Choosing side chains for a nanobody on a charged, helical face of an SCP2 domain

The target is an SCP2 domain-containing protein from bacteria, and the binder is a nanobody. The site sets a mixed chemical problem. One helix near the start of the target presents acidic and basic side chains almost next to each other, with oily residues close by, and a second helix adds small residues and leads into a loop that carries a lysine. A binder must pair with the acids, live with the base, and still bury something greasy. Structures and outcomes here are both computed: a model's judgment of each interface, not a laboratory measurement, says how a candidate compares.

Target sequence: MSTPEQIFTEMNDRITKEKASKINSTYLFDIGGDGGGKWFADLTRAEGPYIEKKDAEAKCTITVPKAEDWVAIASGKLNATSAFMQGKIKVKGDMSLAMKLQSLLS

Starting nanobody sequence: QVQLQESGGGLEQAGDSLRLSCAASGLTSSIHSMGWFRQAPGKEREFVAYISRSGTLAYYTNSVKGRFTISRDNAKNTVYLQMNSLKPEDTAVYYCARRKYLSFPGDQEAYAYWGQGTQVTVSS

Computed backbone of the complex, before any changes:
Amino acid sequence: MSTPEQIFTEMNDRITKEKASKINSTYLFDIGGDGGGKWFADLTRAEGPYIEKKDAEAKCTITVPKAEDWVAIASGKLNATSAFMQGKIKVKGDMSLAMKLQSLLS
Amino acid sequence: QVQLQESGGGLEQAGDSLRLSCAASGLTSSIHSMGWFRQAPGKEREFVAYISRSGTLAYYTNSVKGRFTISRDNAKNTVYLQMNSLKPEDTAVYYCARRKYLSFPGDQEAYAYWGQGTQVTVSS
Repeated sequence: MSTPEQIFTEMNDRITKEKASKINSTYLFDIGGDGGGKWFADLTRAEGPYIEKKDAEAKCTITVPKAEDWVAIASGKLNATSAFMQGKIKVKGDMSLAMKLQSLLS
Repeated sequence: QVQLQESGGGLEQAGDSLRLSCAASGLTSSIHSMGWFRQAPGKEREFVAYISRSGTLAYYTNSVKGRFTISRDNAKNTVYLQMNSLKPEDTAVYYCARRKYLSFPGDQEAYAYWGQGTQVTVSS
């Protein structure tokens, strides 16, 4: 079973300079439950690492109260839009950045 | 689409070494994490090794730790599996695969593109 830390590690590894510059903003991922925590993604950096485990103010905060829901979204077993509609993820801040979440997970 | 081609398989004696290659090509041959799997006759495909996109992180199934090393050359879009101290139990068709989804390293369902496979046979 995947953990949030494993997912963010691979997610960070996938972010290229081109993807980061295209988004050019910040996210905070607040994952609840066992193995949860806060991960800050700073895509305004010219170079990686783009994601660190830390709390920071961000343009878009994505809260997932249950770690298993985050794992399901990241693994493609749960569509991110469906998860939002079901209340399994909560968004604070810039909604246009939330719509780019699928790009970060690709 | 991504195309993967394995090479380097063959017949070896126990204790020998062999290096497999997996060349990636295609319009969507973007750099991603990659894995090696193997399938012995009559058995299910099993995870062997994983390497991250950058090549800085690798994981291995327990039976190959210390004997096999996964590596990559991103300029050539190629992943390698160096297999040392081969055992008859390593006999299998070896497949390379490219990930699509974020999951644990051995999750076969996270890999969307698969090579044709290369046969490795190890005699005692």

Residues are numbered sequentially along each chain. In the starting model, the binder's CDR3 does most of the work. Its L102 sits among the target's I7, E10, M11, R14, A74 and L105, its R99 forms a salt bridge with the target's E10, and its F104 rests on M1. From CDR2, R53 and S54 both hold D13. From CDR1, H32 lies against R14 and S33 hydrogen-bonds to E10. This design is the first parent, and each candidate is judged against the parent of the moment.

The first candidate is S52E + Y101H. In the parent, S52 in CDR2 makes only slight contact with the target's D13, while Y101 in CDR3 lies against S75 and G76 and hydrogen-bonds to R14 through its backbone. The pair leaves the predicted hold of the binder on the target looser than the parent's, so the parent stays. Neither new side chain is placed with confidence. One plausible reason is that glutamate brings a negative charge towards D13, which is also negative, though the pair cannot show which substitution does the harm.

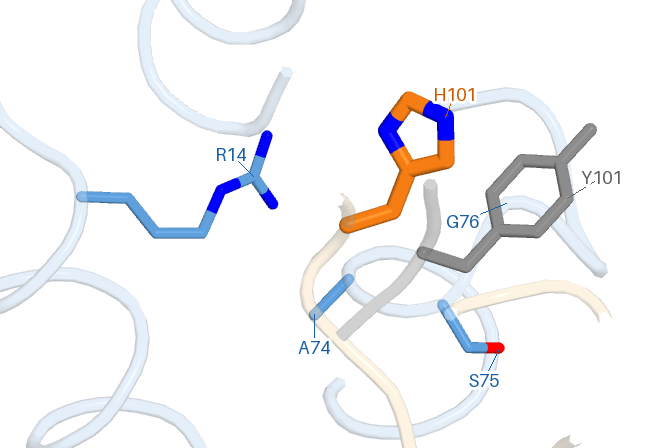
Close-up of Y101H, with the old side chain in gray, the new one in orange and the target's R14, A74, S75 and G76 in blue. Only one of the repeated predictions is pictured each time, with dashes for its possible hydrogen bonds; a bond that most other predictions lack is treated as absent in the text.

The second candidate is H32R, in CDR1, where the histidine lies against the target's R14. The substitution likely favors complex formation, by the model's estimate, and H32R becomes the parent. The new arginine still lies against R14, now with two like charges close together, and L102 loses its contact with L105. Neither change accounts for a gain, so the contacts leave this result unexplained.

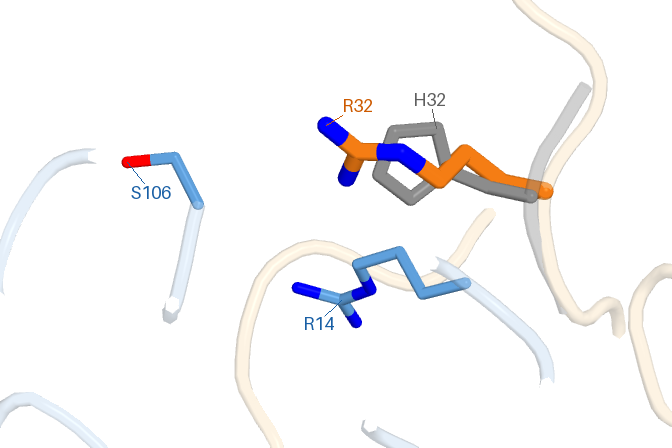
Close-up of H32R, with the target's R14 and S106.

Next comes K100Q, in CDR3. K100 reaches the target through its backbone, which hydrogen-bonds to R14. If K100Q is made, the binder is predicted to bind the target equally well, and the parent is kept. Q100 makes the same backbone hydrogen bond, while L102 regains L105 and F104 touches S2. The side chain probably matters little here because the contact belongs to the backbone.

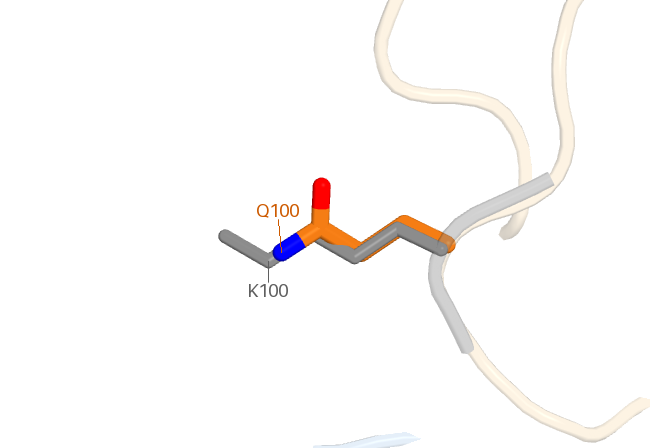
Close-up of K100Q, where no target residue is close enough to be drawn.

The following candidate is R99H. R99 lies along the target's E10 and forms a salt bridge with it. R99H leaves the modelled hold of the binder on the target much looser than the parent's, and it is not carried forward. The histidine has no confident placement. Histidine is mostly uncharged at neutral pH, so it is likely a poor substitute for a side chain that pairs with an acid.

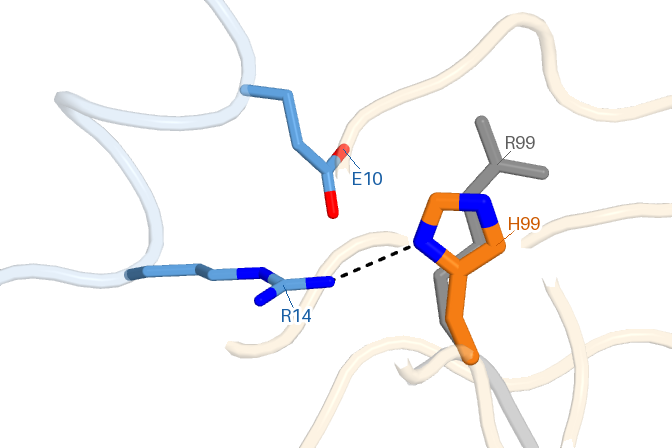
Close-up of R99H, with the target's E10 and R14.

Y101M + L102V changes two neighbors in CDR3. Y101 rests on the target's S75 and G76. L102 is buried against I7, E10, M11, R14 and A74, and its backbone hydrogen-bonds to the backbone of A74. The pair likely disfavors complex formation, and strongly, according to the prediction, so the parent is unchanged. Neither new residue settles into a reliable position. Valine is smaller than leucine and may fill the pocket less well, but the loss of the tyrosine could matter just as much.

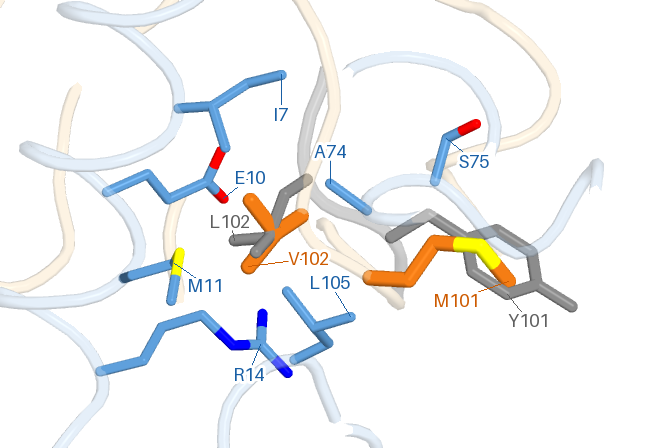
Close-up of Y101M and L102V, with the target's I7, E10, M11, R14, A74, S75 and L105.

S54T + K100E joins CDR2 to CDR3. S54 hydrogen-bonds to the target's D13 through both its backbone and its side chain, and K100 keeps its backbone bond to R14. If the pair is made, the binder is predicted to bind the target much worse, and the parent remains. Neither residue is placed confidently. Since K100Q is tolerated, losing the lysine's positive charge is not in itself costly; adding a negative one may be, but S54T is not ruled out as the cause.

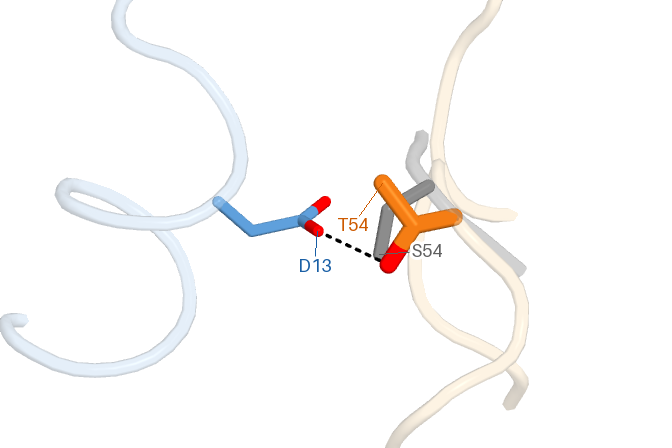
Close-up of S54T, with the target's D13.

S103T makes a small change in CDR3, where S103 hydrogen-bonds to the target's S2. It leaves the computed hold of the binder on the target much looser than the parent's, and it is set aside. The threonine has no dependable position. It keeps the hydroxyl group, so the likelier problem is the added methyl group, which may not fit.

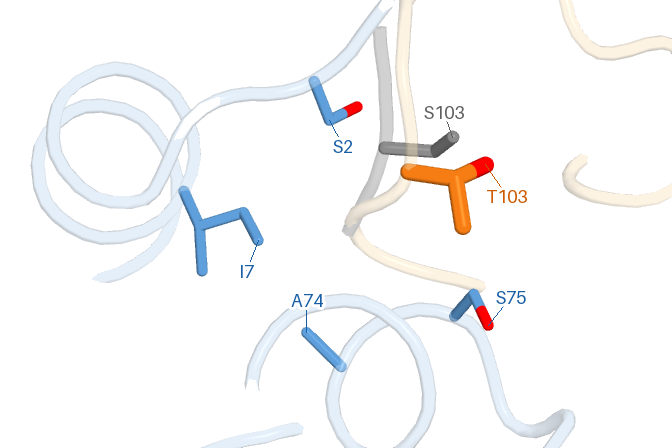
Close-up of S103T, with the target's S2, I7, A74 and S75.

F104R replaces an aromatic ring with a long, charged chain. F104 rests on the target's M1, and its backbone hydrogen-bonds to S2. The substitution likely disfavors complex formation, with a large predicted loss, and the parent stands. The arginine cannot be placed with confidence. A charged group is probably a poor exchange for a ring that sits on the oily side chain of M1.

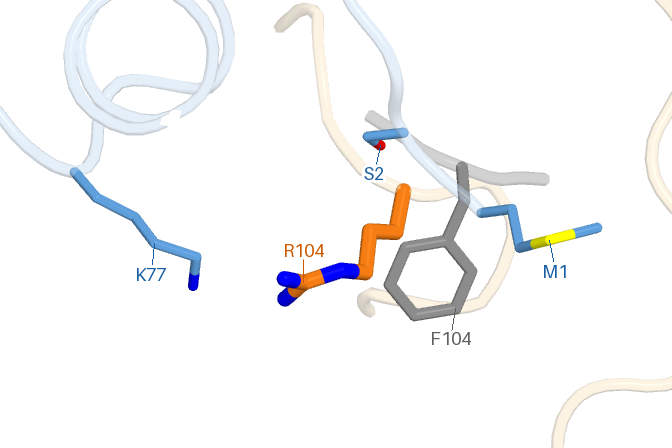
Close-up of F104R, with the target's M1, S2 and K77.

L102Y + S103E alters the buried leucine and the serine beside it. L102 touches the target's I7, E10, M11, R14 and A74, with a backbone bond to A74, and S103 hydrogen-bonds to S2. If both are changed, the binder is expected to bind the target much worse, so the parent does not change. No trustworthy placement emerges for either residue. Tyrosine is bulkier than leucine, and glutamate adds a negative charge near E10; either could be to blame.

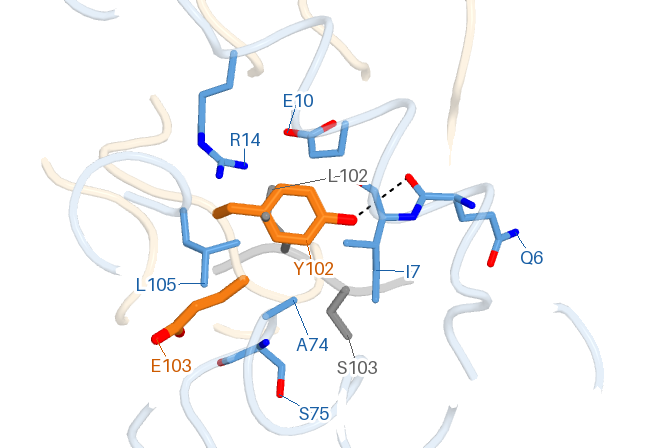
Close-up of L102Y and S103E, with the target's Q6, I7, E10, R14, A74, S75 and L105.

L102F tests the same leucine alone, against the same set of target contacts. It leaves the predicted hold of the binder on the target much looser than the parent's, and it is dropped. The phenylalanine finds no confident position. Since it is as oily as leucine, the likely fault is its size and shape rather than its polarity.

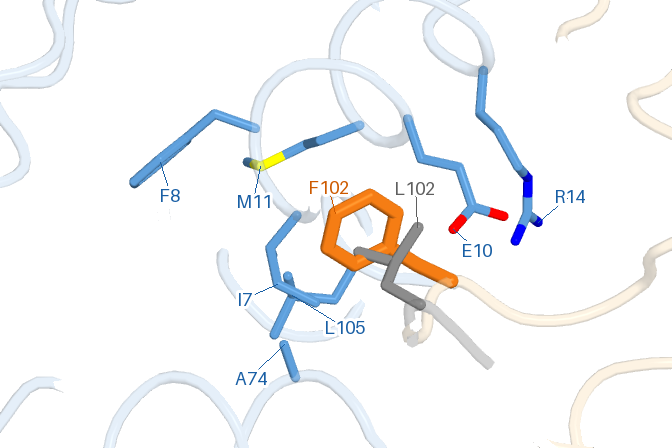
Close-up of L102F, with the target's I7, F8, E10, M11, R14, A74 and L105.

L57I + F104Y pairs a CDR2 change with a CDR3 change. L57 only grazes the target's T9, while F104 rests on M1 and holds S2 through its backbone. The pair likely favors complex formation, in the model's estimate, and becomes the new parent. I57 still only grazes T9. Y104 gives up M1 and S2 and lies against T3 instead, and the bond from S103 to S2 is lost. Elsewhere Y50 now meets E10, L102 meets L105, and P105 meets Q6. Tyrosine's hydroxyl may suit these more polar neighbors, but the gain belongs to the pair.

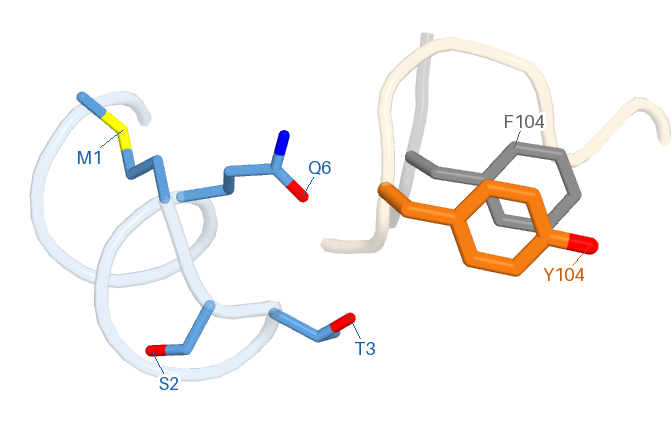
Close-up of F104Y, with the target's M1, S2, T3 and Q6.

R53K + D107E keeps the charge at both positions. R53, in CDR2, grips the target's D13 with a backbone hydrogen bond, a side-chain hydrogen bond to D13's backbone, and direct packing. D107, in CDR3, has only slight contact with K77. If the pair is made, the binder is predicted to bind the target much worse, and the parent is retained. Neither new side chain is placed reliably. Lysine has fewer hydrogen-bonding groups than arginine, which may weaken the grip on D13, although D107E is not cleared.

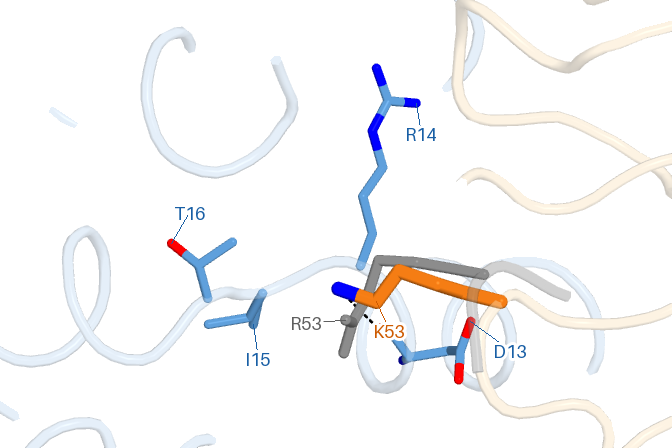
Close-up of R53K, with the target's D13, R14, I15 and T16.

R99K + Y101R changes two CDR3 positions. R99 packs against the target's E10 and forms a salt bridge with it, and Y101 rests on S75 and G76. The pair leaves the modelled hold of the binder on the target tighter than the parent's, and it is carried forward as the new parent. K99 keeps both the packing and the salt bridge. R101 stays against S75 and adds a side-chain hydrogen bond to its backbone, while Y50 loses E10. That added bond is a reasonable source of the gain, though the two substitutions are not separated.

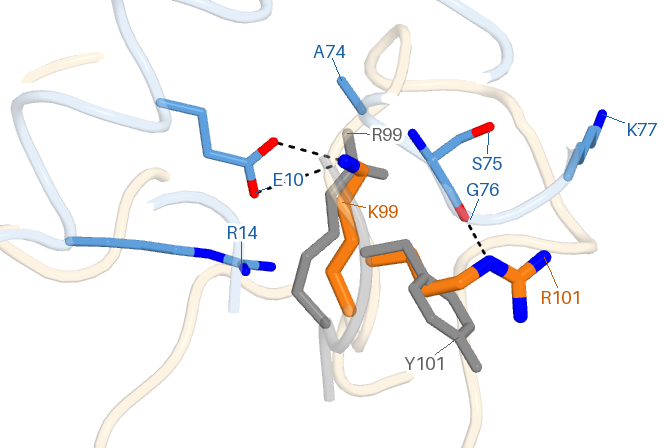
Close-up of R99K and Y101R, with the target's E10, R14, A74, S75, G76 and K77.

S103G removes a side chain that, in this parent, makes only slight contact with the target's I7 and E10. It likely leaves complex formation unaffected, by prediction, and the parent stays. The glycine's backbone hydrogen-bonds to E10, and R53 now touches R14, but S33 loses its bond to E10 and K99 no longer packs there. The gains and losses around E10 may simply cancel.

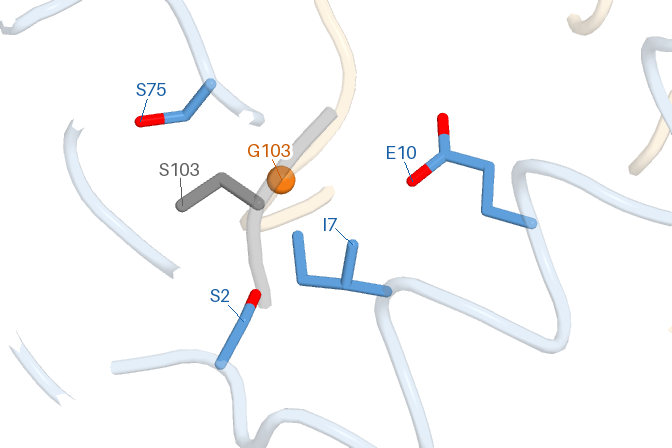
Close-up of S103G, with the target's S2, I7, E10 and S75.

S54T + S103G adds a CDR2 change to that one. S54 holds the target's D13 with backbone and side-chain hydrogen bonds. If the pair is made, the binder is predicted to bind the target equally well, and the parent is unchanged. T54 keeps both bonds to D13, and G103 again bonds to E10 through its backbone, with the same losses at S33 and K99. Threonine shares serine's hydroxyl, which probably explains why it can stand in.

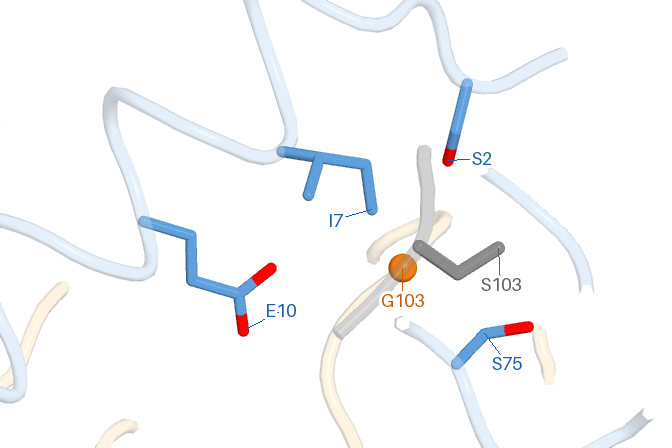
Close-up of S103G in the pair with S54T, with the target's S2, I7, E10 and S75.

S54T + Y104D returns to position 104, where the tyrosine has slight contact with the target's T3 and Q6. The pair leaves the computed hold of the binder on the target looser than the parent's, and it goes no further. T54 again keeps its bonds to D13. D104 packs against S2 and bonds to it through its backbone, yet these contacts do not make up the difference. The loss of the aromatic ring is the likelier cause.

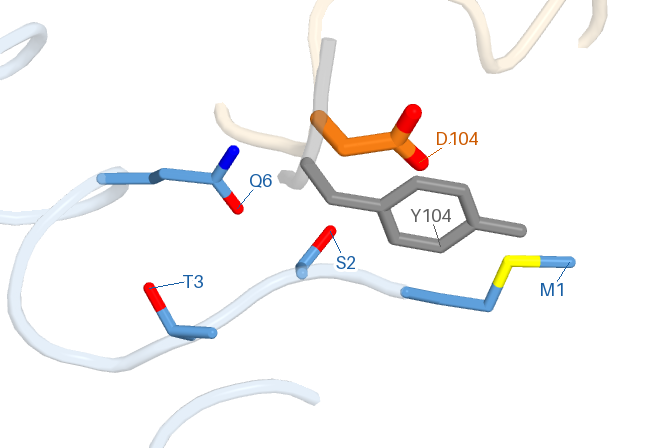
Close-up of Y104D, with the target's M1, S2, T3 and Q6.

S54Y + T56K puts two larger side chains into CDR2. S54 has its two hydrogen bonds to the target's D13, and T56 makes slight contact with the same residue. The pair likely disfavors complex formation, with a large predicted loss, and the parent is kept. Y54 now only brushes D13, and K56 has no lasting contact with the target. R53 gains a side-chain hydrogen bond to the backbone of R14, which is not enough. The bulk of tyrosine probably costs the bonds to D13.

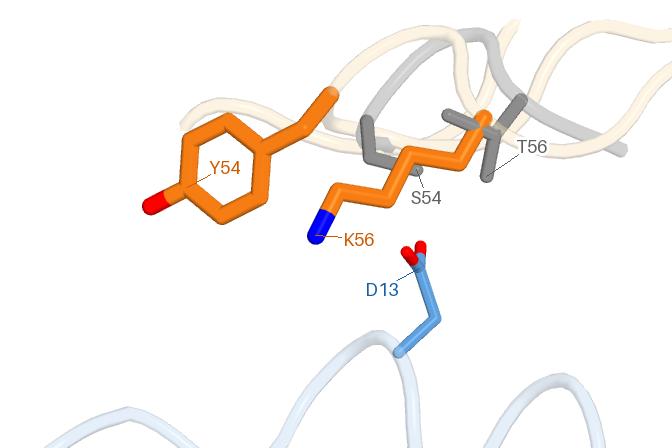
Close-up of S54Y and T56K, with the target's D13.

S103W + E109D enlarges one CDR3 residue and shortens another. S103 has slight contact with the target's I7 and E10, and E109 forms a salt bridge with K77. If the pair is made, the binder is expected to bind the target much worse, and the parent remains. W103 packs against T3, Q6 and I7, Y104 reaches V71, and R101 gains a backbone bond to R14. Against that, D109 has no steady contact, and K99 stops packing on E10 and lies near R14, a like charge. The lost salt bridge to K77 may weigh most, but the pair does not prove it.

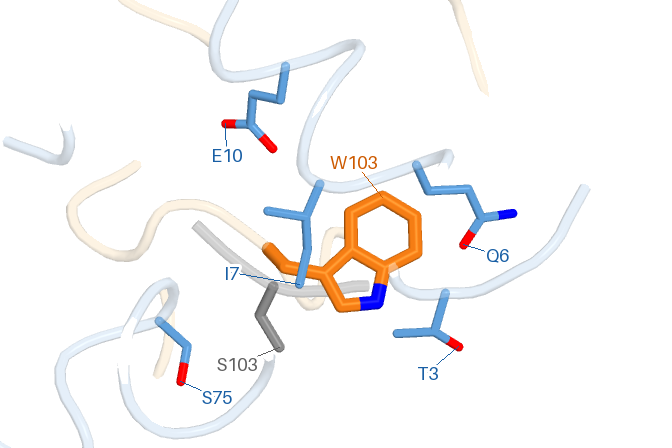
Close-up of S103W, with the target's T3, Q6, I7, E10 and S75.

The best design overall is therefore the parent set by R99K + Y101R. It differs from the starting nanobody by H32R, L57I, R99K, Y101R and F104Y. It is predicted to bind far better than the start, and the model has moderate confidence in its interface.

Final nanobody sequence: QVQLQESGGGLEQAGDSLRLSCAASGLTSSIRSMGWFRQAPGKEREFVAYISRSGTIAYYTNSVKGRFTISRDNAKNTVYLQMNSLKPEDTAVYYCARKKRLSYPGDQEAYAYWGQGTQVTVSS

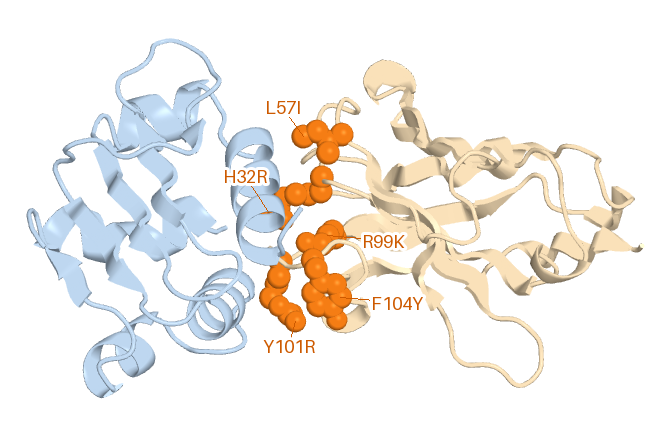
The whole final complex, with the target in pale blue, the binder in pale orange and the side chains that differ from the start shown as orange spheres.

What the predictions favor is a binder that answers each part of this surface with its own chemistry. At the center, position 102 wants leucine: phenylalanine fails alone, and valine and tyrosine fail in pairs. Position 99 wants a positive charge for the target's E10, since arginine and lysine both make the salt bridge and histidine does badly. For D13, arginine at 53 and a small hydroxyl residue at 54 serve well. Threonine keeps the bonds that serine makes, while the evidence against lysine at 53 and tyrosine at 54 comes only from pairs.

Around that core, position 103 should stay small. Serine and glycine are equivalent in the later parent, threonine fails in an earlier one, and glutamate and tryptophan appear only in losing pairs. Position 104 favors an aromatic ring over arginine and probably over aspartate. Arginine at 101 can bond to the backbone of S75, and glutamate at 109 pairs with K77, though both lessons rest on paired changes. Position 100 works through its backbone and accepts glutamine, but glutamate there is suspect. Arginine at 32 helps for reasons the contacts do not reveal. The main things to avoid are extra bulk at 102 and 103, loss of the positive charge facing E10, and, more tentatively, new negative charge near E10 and D13.